# Charge and packing at an antibody interface with CsoR

The site considered here, on the copper-sensing transcriptional repressor CsoR from Thermotogota, poses a mixed chemical problem. Its largely helical surface is rich in arginine and lysine, interspersed with acidic, amide and nonpolar side chains. A binder must cover this surface while compensating for the water it strips from the polar groups.

The target sequence is: MQGVDNETRKAVLNRLKRIEGQIRGLQKMVENDRVCGDILTQVSAVNSALSKVSEMIVKGYTRKCVIEASKSGQIEELDTLIENIIKLRGV

The starting antibody Fv is: VH: QVQLVQSGAEVKKPGSSVKVSCKASGGSFEEYYISWVRQAPGQGLEYLGYILPFADATYYNEKFKGRVTITADKSTSTAYMELSSLRSEDTAVYYCARADDTEYPDPGDLDVWGQGTMVTVSS VL: DVVMTQSPLSLPVTLGQPASISCRSSQSLVDRDGNDDLNWFQQRPGQSPRRLIYKASNRASGVPDRFSGSGSGTDFTLKISRVEAEDVGVYYCMQDRDHQLTFGQGTKLEIK

Modelled complex:
């Protein structure tokens, strides 16, 4: 994940590994014919977790873009950030 | 190494609620499932559910649906389990547990255990 | 729910001798990767539980190699090759086939 510090990258990766665990549990619930309402509750939990990871990525990317723009005087990196934030609203 | 330290023993009356705390120290908190398990005197182990703190994502055992609530306070690295409408059969030692430091932990990876909290429900 | 049934429920053993505990599940515990989602726990008197075995046959960190797990599908066994005094306690199997974890009734191991 270029443009983000190592601490943020590690934190994002660790959280994605936990979400993978949630999905493994969800797959097993489907295999075990659990009640649809319970399955949908866990789908919602996965979505909430992914949203938290997206927030973390945006914060890390925003920090990077502001620092680079401050050093270079080039605004183009901020436009890219704005475009990527707009894309997140579509997910 | 992460350690889980639980709140002290409690005596409760039927119909009331209890909230047990589980404080993590010496390791990460937000990224690990915290599971809750209980053990009635002279009985086996019974699963209550878990929380994944960074997402506030929970799962609850059907048997306790509607009576158990699991929460987390990320700022204090503390998970909580609240059991409402207490009955005498809820008398048990309540444990929290989580995985060891591992790359792909699941909720069922119960490697690190708290010391247990005795909850006694009596009139 | 997946029901876990242990036998025996009480197991007196002579020090230095082997011990064997059976666990049977009401459903297959094989996951899509071919692993069995079966764990074994030890609870010494007055202590919290400790995981011994995960995925039916893998020893958890720090568990002596005299403990071994075997079996697949619905039938599983925990073996202790040579029982030591510190092995006294109750042993539980647990399935984690999905988010709903269930435990066996426990097997109390005692030195006779």
């Amino acid at each position: 994940m270029q443009g983000v510090d190592n601490e943020t990258r590690k934190a994002v990766l660790n959280r994605l590994k936990r979400i993978e665990g949630q999905i493994r549990g969800l797959q097993k619930m489907v295999e075990n014919d659990r009640v649809c309402g319970d399955i949908l509750t866990q789908v919602s939990a996965v979505n909430s977790a992914l949203s938290k990871v997206s927030e973390m990525i945006v914060k890390g990317y925003t920090r990077k873009c502001v620092i680079e723009a401050s050093k270079s005087g080039q605004i183009e990196e901020l436009d890219t950030l704005i475009e990527n934030i707009i894309k997140l609203r579509g997910v | 190494q992460v350690q889980l330290v639980q709140s002290g023993a409690e005596v409760k009356k039927p119909g009331s609620s209890v909230k047990v705390s589980c404080k993590a120290s010496g390791g990460s908190f937000e990224e690990y499932y915290i599971s809750w398990v209980r053990q009635a005197p002279g009985q086996g182990l019974e699963y209550l559910g878990y929380i994944l703190p960074f997402a506030d994502a929970t799962y609850y055992n059907e048997k306790f649906k509607g009576r158990v609530t699991i929460t987390a306070d990320k700022s204090t690295s503390t998970a909580y389990m609240e059991l409402s409408s207490l009955r005498s059969e809820d008398t048990a030692v309540y444990y929290c547990a989580r995985a060891d430091d591992t790359e792909y932990p699941d909720p069922g990876d119960l490697d690190v255990w708290g010391q247990g909290t005795m909850v006694t429900v009596s009139s | 729910d997946v029901v876990m049934t242990q036998s025996p429920l009480s197991l007196p053993v002579t020090l230095g001798q082997p011990a064997s505990i059976s666990c049977r599940s009401s459903q297959s515990l094989v996951d899509r990767d071919g692993n069995d989602d079966l764990n074994w726990f030890q609870q010494r008197p007055g202590q919290s539980p400790r995981r011994l075995i995960y995925k039916a046959s893998n020893r958890a960190s720090g568990v002596p190699d005299r403990f071994s797990g075997s079996g697949s599908g619905t039938d599983f066994t925990l073996k202790i090759s040579r029982v030591e005094a510190e092995d006294v306690g109750v042993y539980y199997c647990m399935q984690d086939r999905d988010h709903q974890l269930t435990f066996g009734q426990g097997t109390k191991l005692e030195i006779k």

Heavy- and light-chain residues carry the prefixes H: and L:, target residues carry none, and numbering is sequential along each chain. All structures and effects on binding come from computation rather than experiment. Each round mutates the baseline, the best design so far, which is replaced only by a variant that ranks higher.

## Round 1: L:D98Y/L:H99S

In CDR-L3, L:D98 rests against K28 and M29, hydrogen-bonds to N32 and forms a salt bridge with R34, while L:H99 contacts G25, M29 and Q42. With L:D98Y/L:H99S in place, the target is predicted to be engaged far worse than by the baseline. No reliable pose emerges. Losing the acid beside R34 is a plausible cost, but the mutations cannot be judged separately.

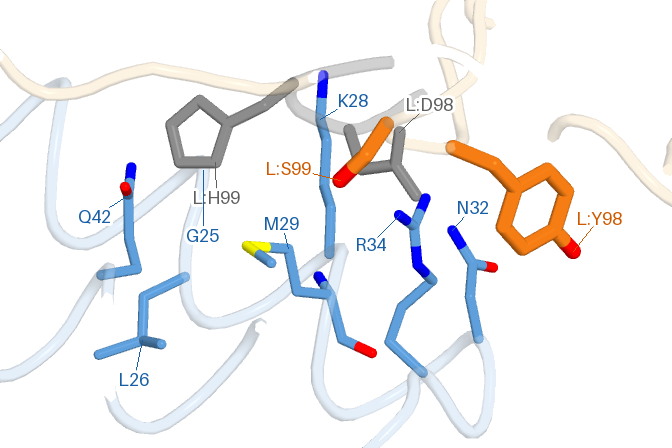
L:D98Y/L:H99S near K28, M29, N32 and R34, with old side chains gray, new ones orange and target residues blue. Here and below, any dashes link polar atoms that lie close in one sampled model; only those that persist from model to model count as bonds in the text.

## Round 2: L:R32L

L:R32, in CDR-L1, hydrogen-bonds to Q27. In the prediction, L:R32L amounts to a neutral change, and the baseline stands. Leucine lies against Q27 and E31, while L:H99 loses contact with Q42. The hydrogen bond appears either dispensable or offset by the new packing.

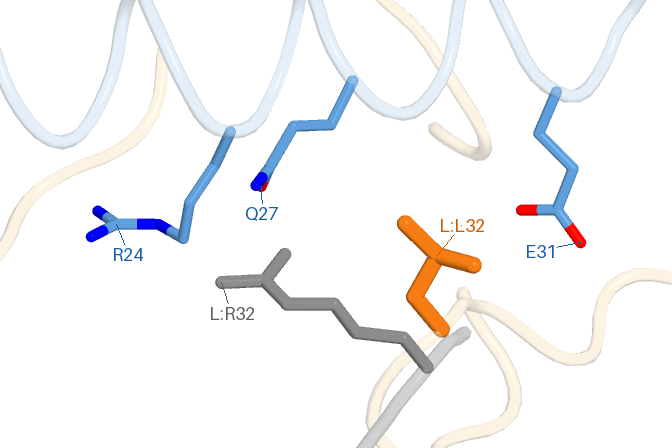
L:R32L with R24, Q27 and E31.

## Round 3: H:F54E/H:T102E

H:F54, in CDR-H2, sits among R15, R18, I19, A49 and K52, whereas H:T102, in CDR-H3, only grazes R18. Upon mutation of both to glutamate, the complex is predicted to form less readily, and its geometry is uncertain. Despite the positive charges nearby, glutamate may substitute poorly for a ring that covers nonpolar surface, although H:T102E could also contribute.

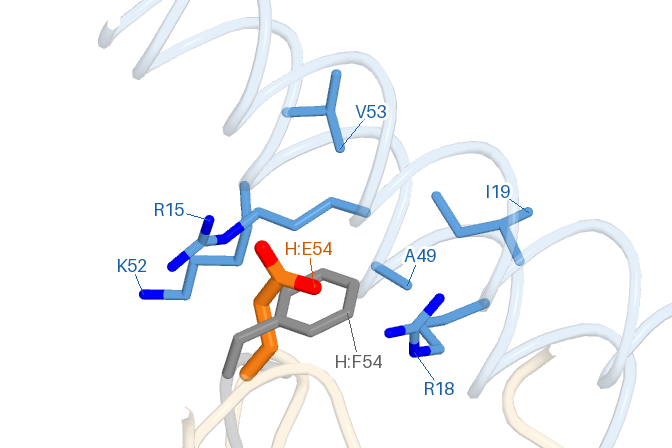
H:F54E laid onto the earlier design's pose, among R15, R18, I19, A49 and K52.

## Round 4: L:Q100D

L:Q100, in CDR-L3, makes marginal contact with R34. Predicted affinity improves greatly with L:Q100D, and this variant becomes the baseline. The aspartate forms a salt bridge with R34, and replacing a neutral amide with a complementary charge probably explains much of the gain. Elsewhere, H:E31 gains a hydrogen bond to N14, H:Y59 meets M29 and H:K65 pairs with D38. K28 loses both its salt bridge with L:D37 and its proximity to the like-charged L:K55.

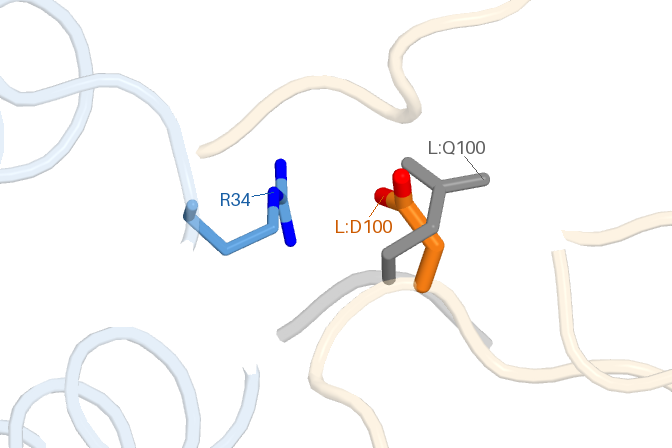
L:Q100D beside R34.

## Round 5: H:F54T/L:R32K

H:F54 now contacts R15, I19, A49 and K52, and L:R32 forms a salt bridge with the target's E31. If we introduce H:F54T/L:R32K, we see much looser predicted binding, without a dependable pose. Lysine preserves the positive charge, so suspicion falls more on threonine, which is probably too small to replace the ring, but neither mutation is isolated.

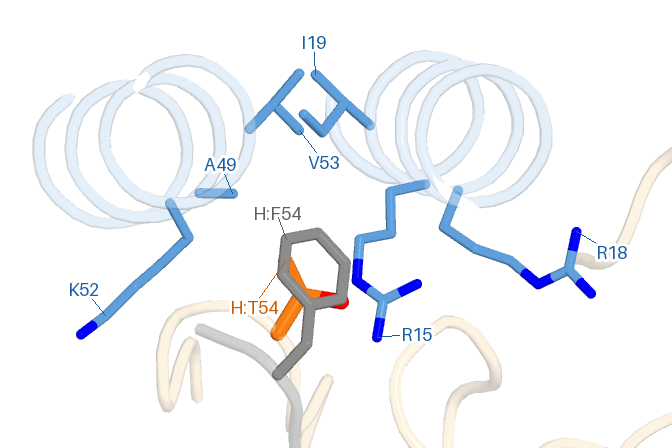
H:F54T superimposed on the earlier design's pose, with R15, I19, A49 and K52.

## Round 6: H:E31D/H:Y59N

In CDR-H1, H:E31 pairs with R15 and hydrogen-bonds to N14 and, through its backbone, R18. In CDR-H2, H:Y59 lies against M29 and Q42 and hydrogen-bonds to R34. The H:E31D/H:Y59N variant is predicted to associate far less readily than the baseline. Aspartate still touches R15 and keeps the backbone bond, but loses the salt bridge and N14; asparagine retains only Q42. Both shorter side chains seem to lack the necessary reach.

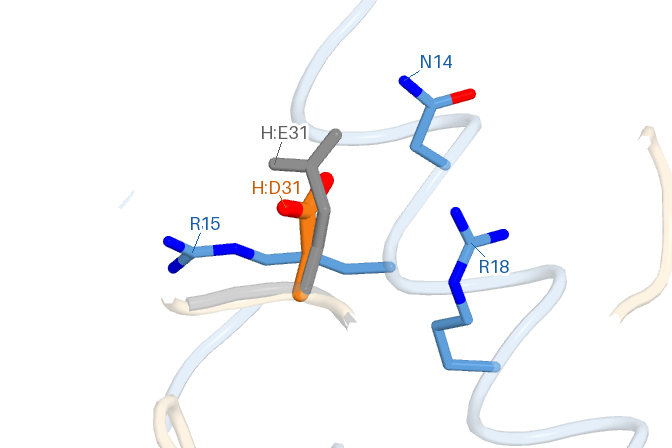
H:E31D with N14, R15 and R18.

## Round 7: H:E30Q/H:Y104W

H:E30, in CDR-H1, forms a salt bridge with R15. H:Y104, in CDR-H3, contacts K17 and E20 and makes a backbone hydrogen bond to R24. With H:E30Q/H:Y104W in place, modelled engagement is worse than the baseline's. Glutamine merely brushes R15, while tryptophan keeps the packing without the bond to R24. Either lost interaction could account for the decline.

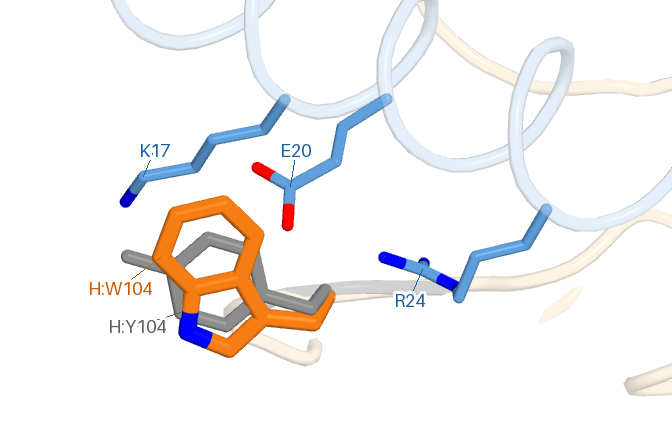
H:Y104W with K17, E20 and R24.

## Round 8: H:F54D

Here aspartate alone replaces H:F54, which rests on R15, I19, A49 and K52. The computed result is a large setback, and the binder cannot be placed with confidence. The effect belongs to this single mutation. I19, A49 and the aliphatic stems of the basic residues probably form a nonpolar patch that a short, charged side chain cannot cover.

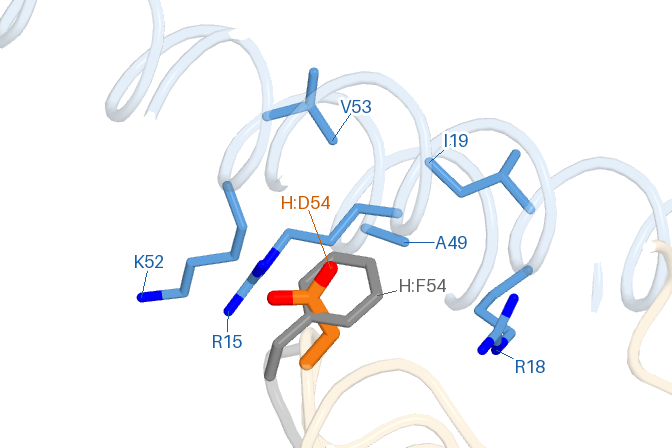
H:F54D laid onto the earlier design's pose, among R15, I19, A49 and K52.

## Round 9: H:Y33F/L:R32K

H:Y33, in CDR-H1, contacts Q22 and hydrogen-bonds to the backbone of R18 and Q22, while L:R32 pairs with E31. Upon H:Y33F/L:R32K, the complex is expected to form more readily, and both mutations are carried forward. Phenylalanine settles against G21 and Q22, and lysine only skims Q27. L:D96 gains a salt bridge with K28 as L:D98 loses its bond to N32. A ring without a hydroxyl may fit the helix better at the glycine, though the credit cannot be assigned to either mutation.

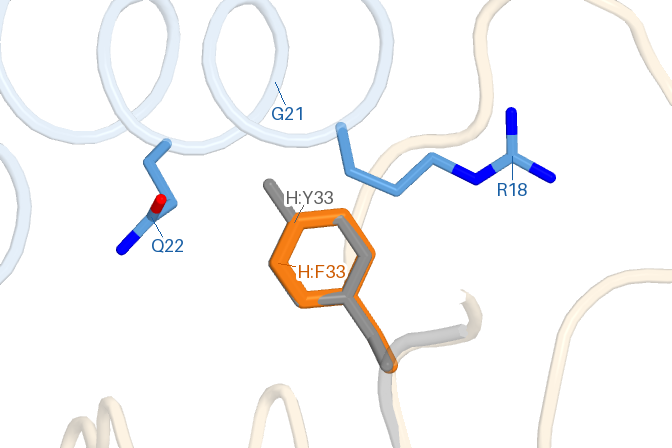
H:Y33F with R18, G21 and Q22.

## Round 10: L:R97H

L:R97, in CDR-L3, forms a salt bridge with the target's E31. With L:R97H, predicted affinity declines from the baseline. Histidine makes only glancing contact with K28 and N32. K28 switches from L:D96 to L:D37, and L:D98 regains N32. Shorter and mostly uncharged, histidine apparently cannot replace arginine opposite this acidic residue.

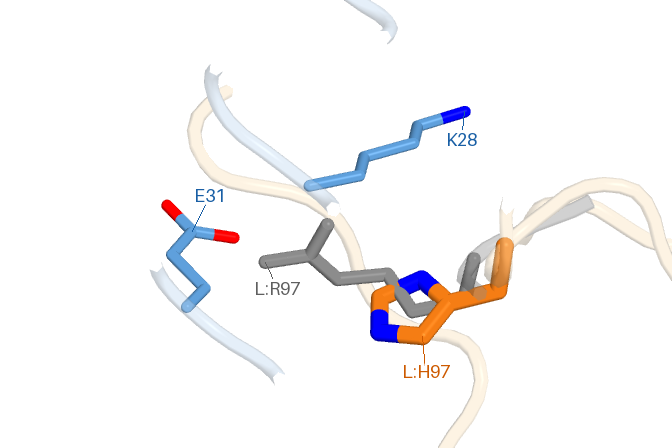
L:R97H with K28 and E31.

## Round 11: H:Y50I/H:A57Y

These CDR-H2 residues touch the target lightly, H:Y50 at Q22 and Q42, and H:A57 at Q22 and A45. Introducing H:Y50I/H:A57Y gives much looser predicted binding and no trustworthy pose. The sparse original contacts do not explain so large an effect. Crowding by the new tyrosine or altered support for the loop is possible.

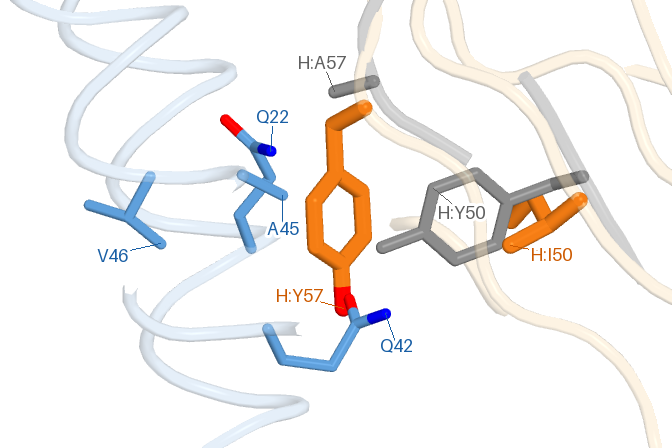
H:Y50I/H:A57Y placed on the earlier design's pose, with Q22, Q42, A45 and V46.

## Round 12: H:F54W/H:A55Y

H:F54 occupies the patch formed by R15, I19, A49 and K52, and its neighbour H:A55 also meets A49. H:F54W/H:A55Y is computed to be a severe setback, leaving the bound arrangement unresolved. Enlarging adjacent side chains may overfill the space, even though position H:54 remains aromatic.

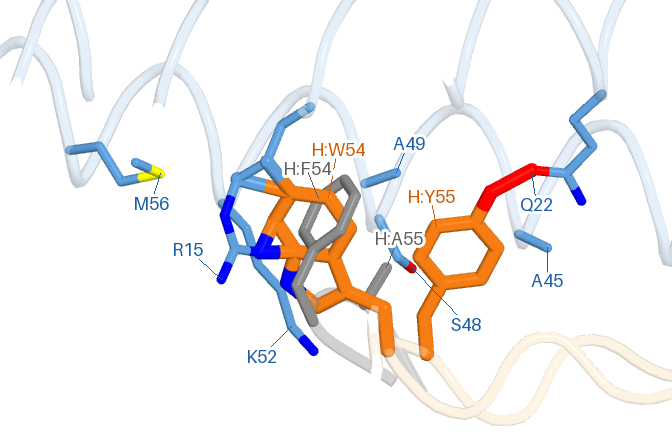
H:F54W/H:A55Y near R15, S48, A49 and K52.

## Round 13: H:F54I/L:K32G

Isoleucine replaces H:F54 at that same patch, and glycine replaces L:K32, which scarcely reaches Q27. The variant is predicted to associate far less readily, and its contacts cannot be reliably assigned. Hydrophobicity alone may be insufficient at H:54, since a branched chain lacks the ring's flat face. Glycine could also loosen CDR-L1.

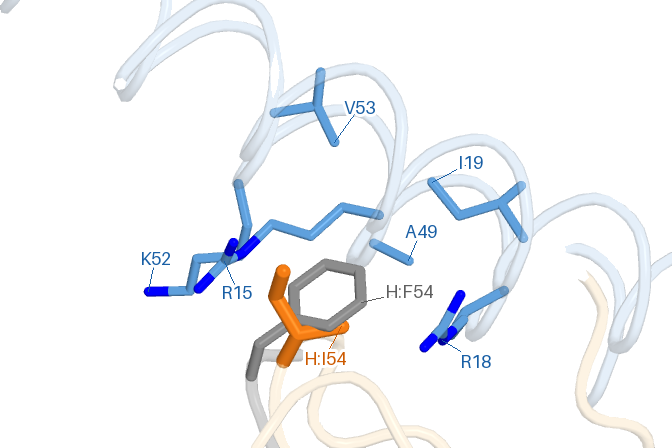
H:F54I superimposed on the earlier design's pose, with R15, I19, A49 and K52.

## Round 14: H:E31Y

H:E31 forms a salt bridge with R15, a hydrogen bond to N14 and a backbone bond to R18. With H:E31Y in place, predicted engagement is far worse, and no well-defined pose results. Together with round 6, this suggests that both the charge and the length of glutamate matter here.

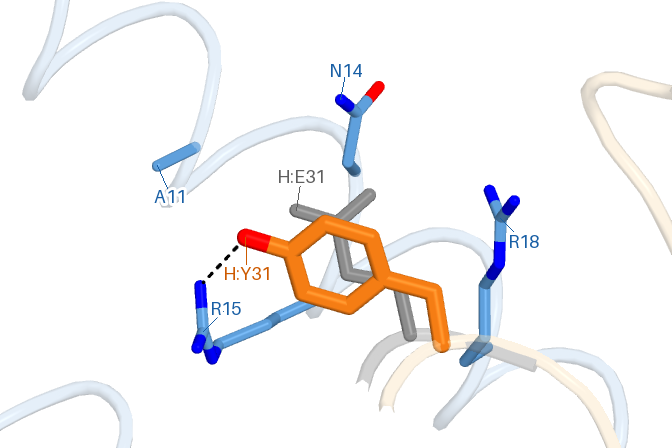
H:E31Y with A11, N14, R15 and R18.

## Round 15: H:A99E/L:H99V

H:A99, in CDR-H3, has no persistent target contact, while L:H99 rests on G25 and M29. Upon H:A99E/L:H99V, the complex is predicted to form more readily, and the pair enters the baseline. Glutamate forms a salt bridge with R18, and valine fits against G25, K28 and M29. H:D101 now pairs with K17 and R18, as H:E103 and H:Y104 release K17. Better charge pairing, better nonpolar fit or both may underlie the gain.

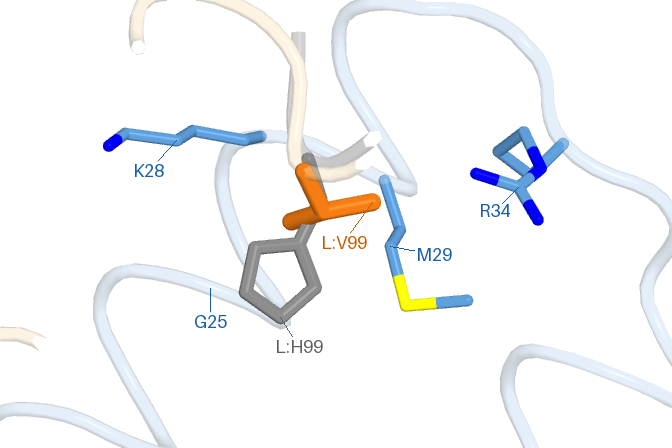
L:H99V with G25, K28, M29 and R34.

## Round 16: H:F33Q/H:D101Y

H:F33 lies across R18, G21 and Q22, and H:D101, in CDR-H3, bridges K17 and R18. Predicted affinity falls steeply with H:F33Q/H:D101Y. Glutamine hardly contacts R18, and tyrosine leans on it without offering a countercharge. Although H:E31 recovers polar interactions with N14 and R15, these seem unable to offset the lost ring packing and salt bridges.

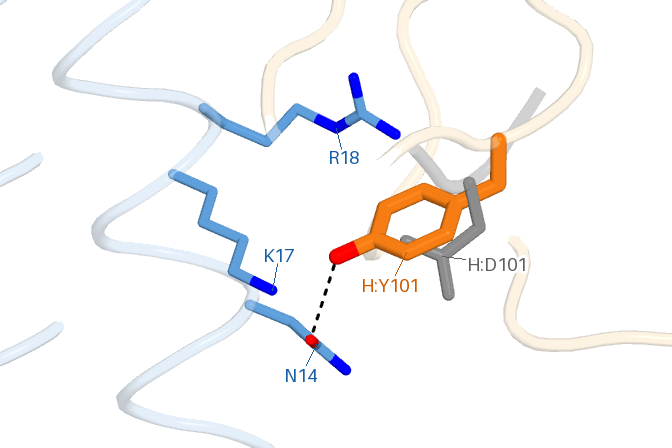
H:D101Y with N14, K17 and R18.

## Round 17: H:Y59H

H:Y59 hydrogen-bonds to R34 and contacts Q42. If we introduce H:Y59H, predicted binding holds roughly steady, and the baseline keeps tyrosine. Histidine only brushes Q42, while R34 exchanges a salt bridge with H:E62 for one with L:D98. Alternative partners for R34 may make the tyrosine's hydrogen bond dispensable.

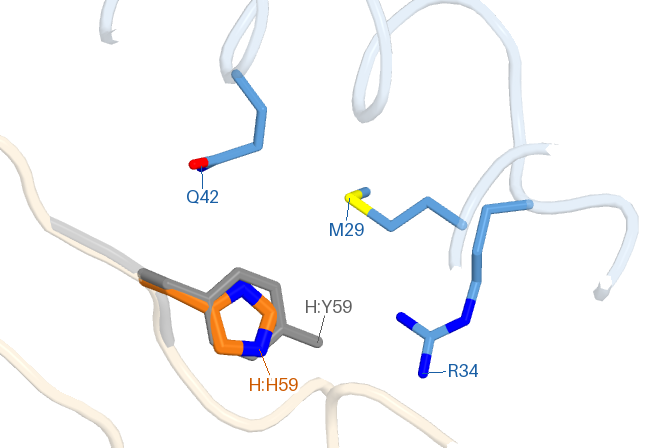
H:Y59H with M29, R34 and Q42.

## Round 18: H:F33E/H:F54D

H:F33 covers R18, G21 and Q22, and H:F54 covers R15, I19, A49 and K52. The H:F33E/H:F54D variant is expected to associate far less readily than the baseline. Glutamate retains only a faint contact with Q22. Aspartate forms salt bridges with R15 and K52 but gives up I19 and A49. The new ion pairs apparently do not repay the loss of aromatic packing.

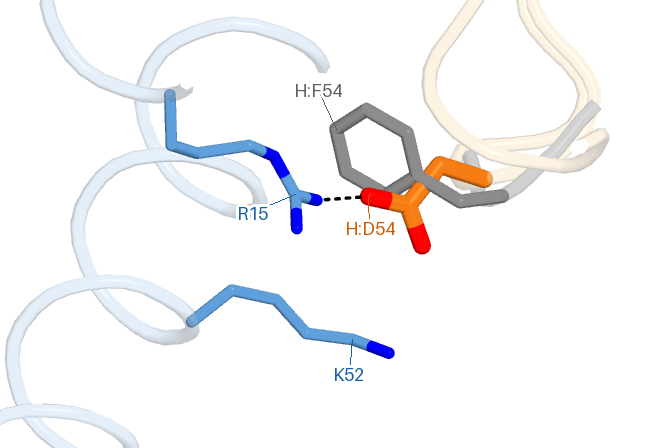
H:F54D with R15 and K52, the old binder laid onto the new pose.

## The best design and the requirements of the site

The variant from round 15 ranks highest, far above the start in predicted binding. It carries H:Y33F/H:A99E/L:R32K/L:H99V/L:Q100D, and its interface is modelled with confidence.

Its sequence is: VH: QVQLVQSGAEVKKPGSSVKVSCKASGGSFEEYFISWVRQAPGQGLEYLGYILPFADATYYNEKFKGRVTITADKSTSTAYMELSSLRSEDTAVYYCAREDDTEYPDPGDLDVWGQGTMVTVSS VL: DVVMTQSPLSLPVTLGQPASISCRSSQSLVDKDGNDDLNWFQQRPGQSPRRLIYKASNRASGVPDRFSGSGSGTDFTLKISRVEAEDVGVYYCMQDRDVDLTFGQGTKLEIK

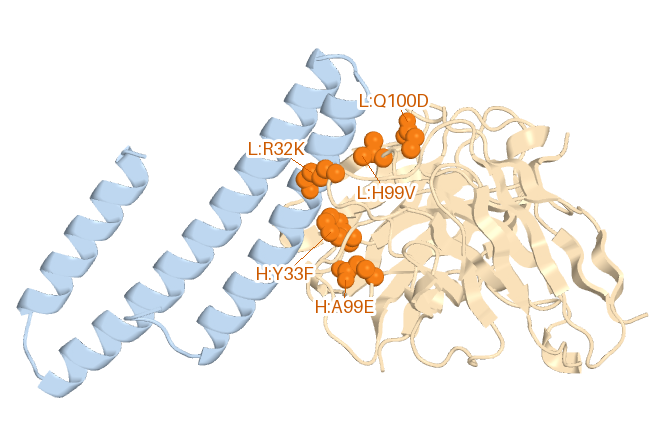
The final complex, with the target pale blue, the binder pale orange and side chains that differ from the start as orange spheres.

The predictions favor acidic side chains placed within reach of the target's basic residues. The clearest case is L:D100 opposite R34. Glutamates at H:30 and H:31 lie beside R15, H:E99 and H:D101 pair with R18, and H:D101 also reaches K17, though most of these positions are tested only in combination. H:D106, never varied, pairs with R24. Opposite the target's E31 the preference reverses, and arginine is favored at L:97.

They also favor nonpolar groups of the right shape, above all phenylalanine at H:54, against I19 and A49. Phenylalanine at H:33, over G21 and Q22, and valine at L:99, over G25 and M29, have support from paired mutations. Positions L:32 and H:59 tolerate some change.

The changes to avoid, according to these models, are trading the phenylalanines for acids merely because basic residues are nearby, shortening or neutralizing side chains in the key salt bridges, and adding bulk around H:54 to H:57. The favored binder matches the charges of this site while keeping its nonpolar patches covered.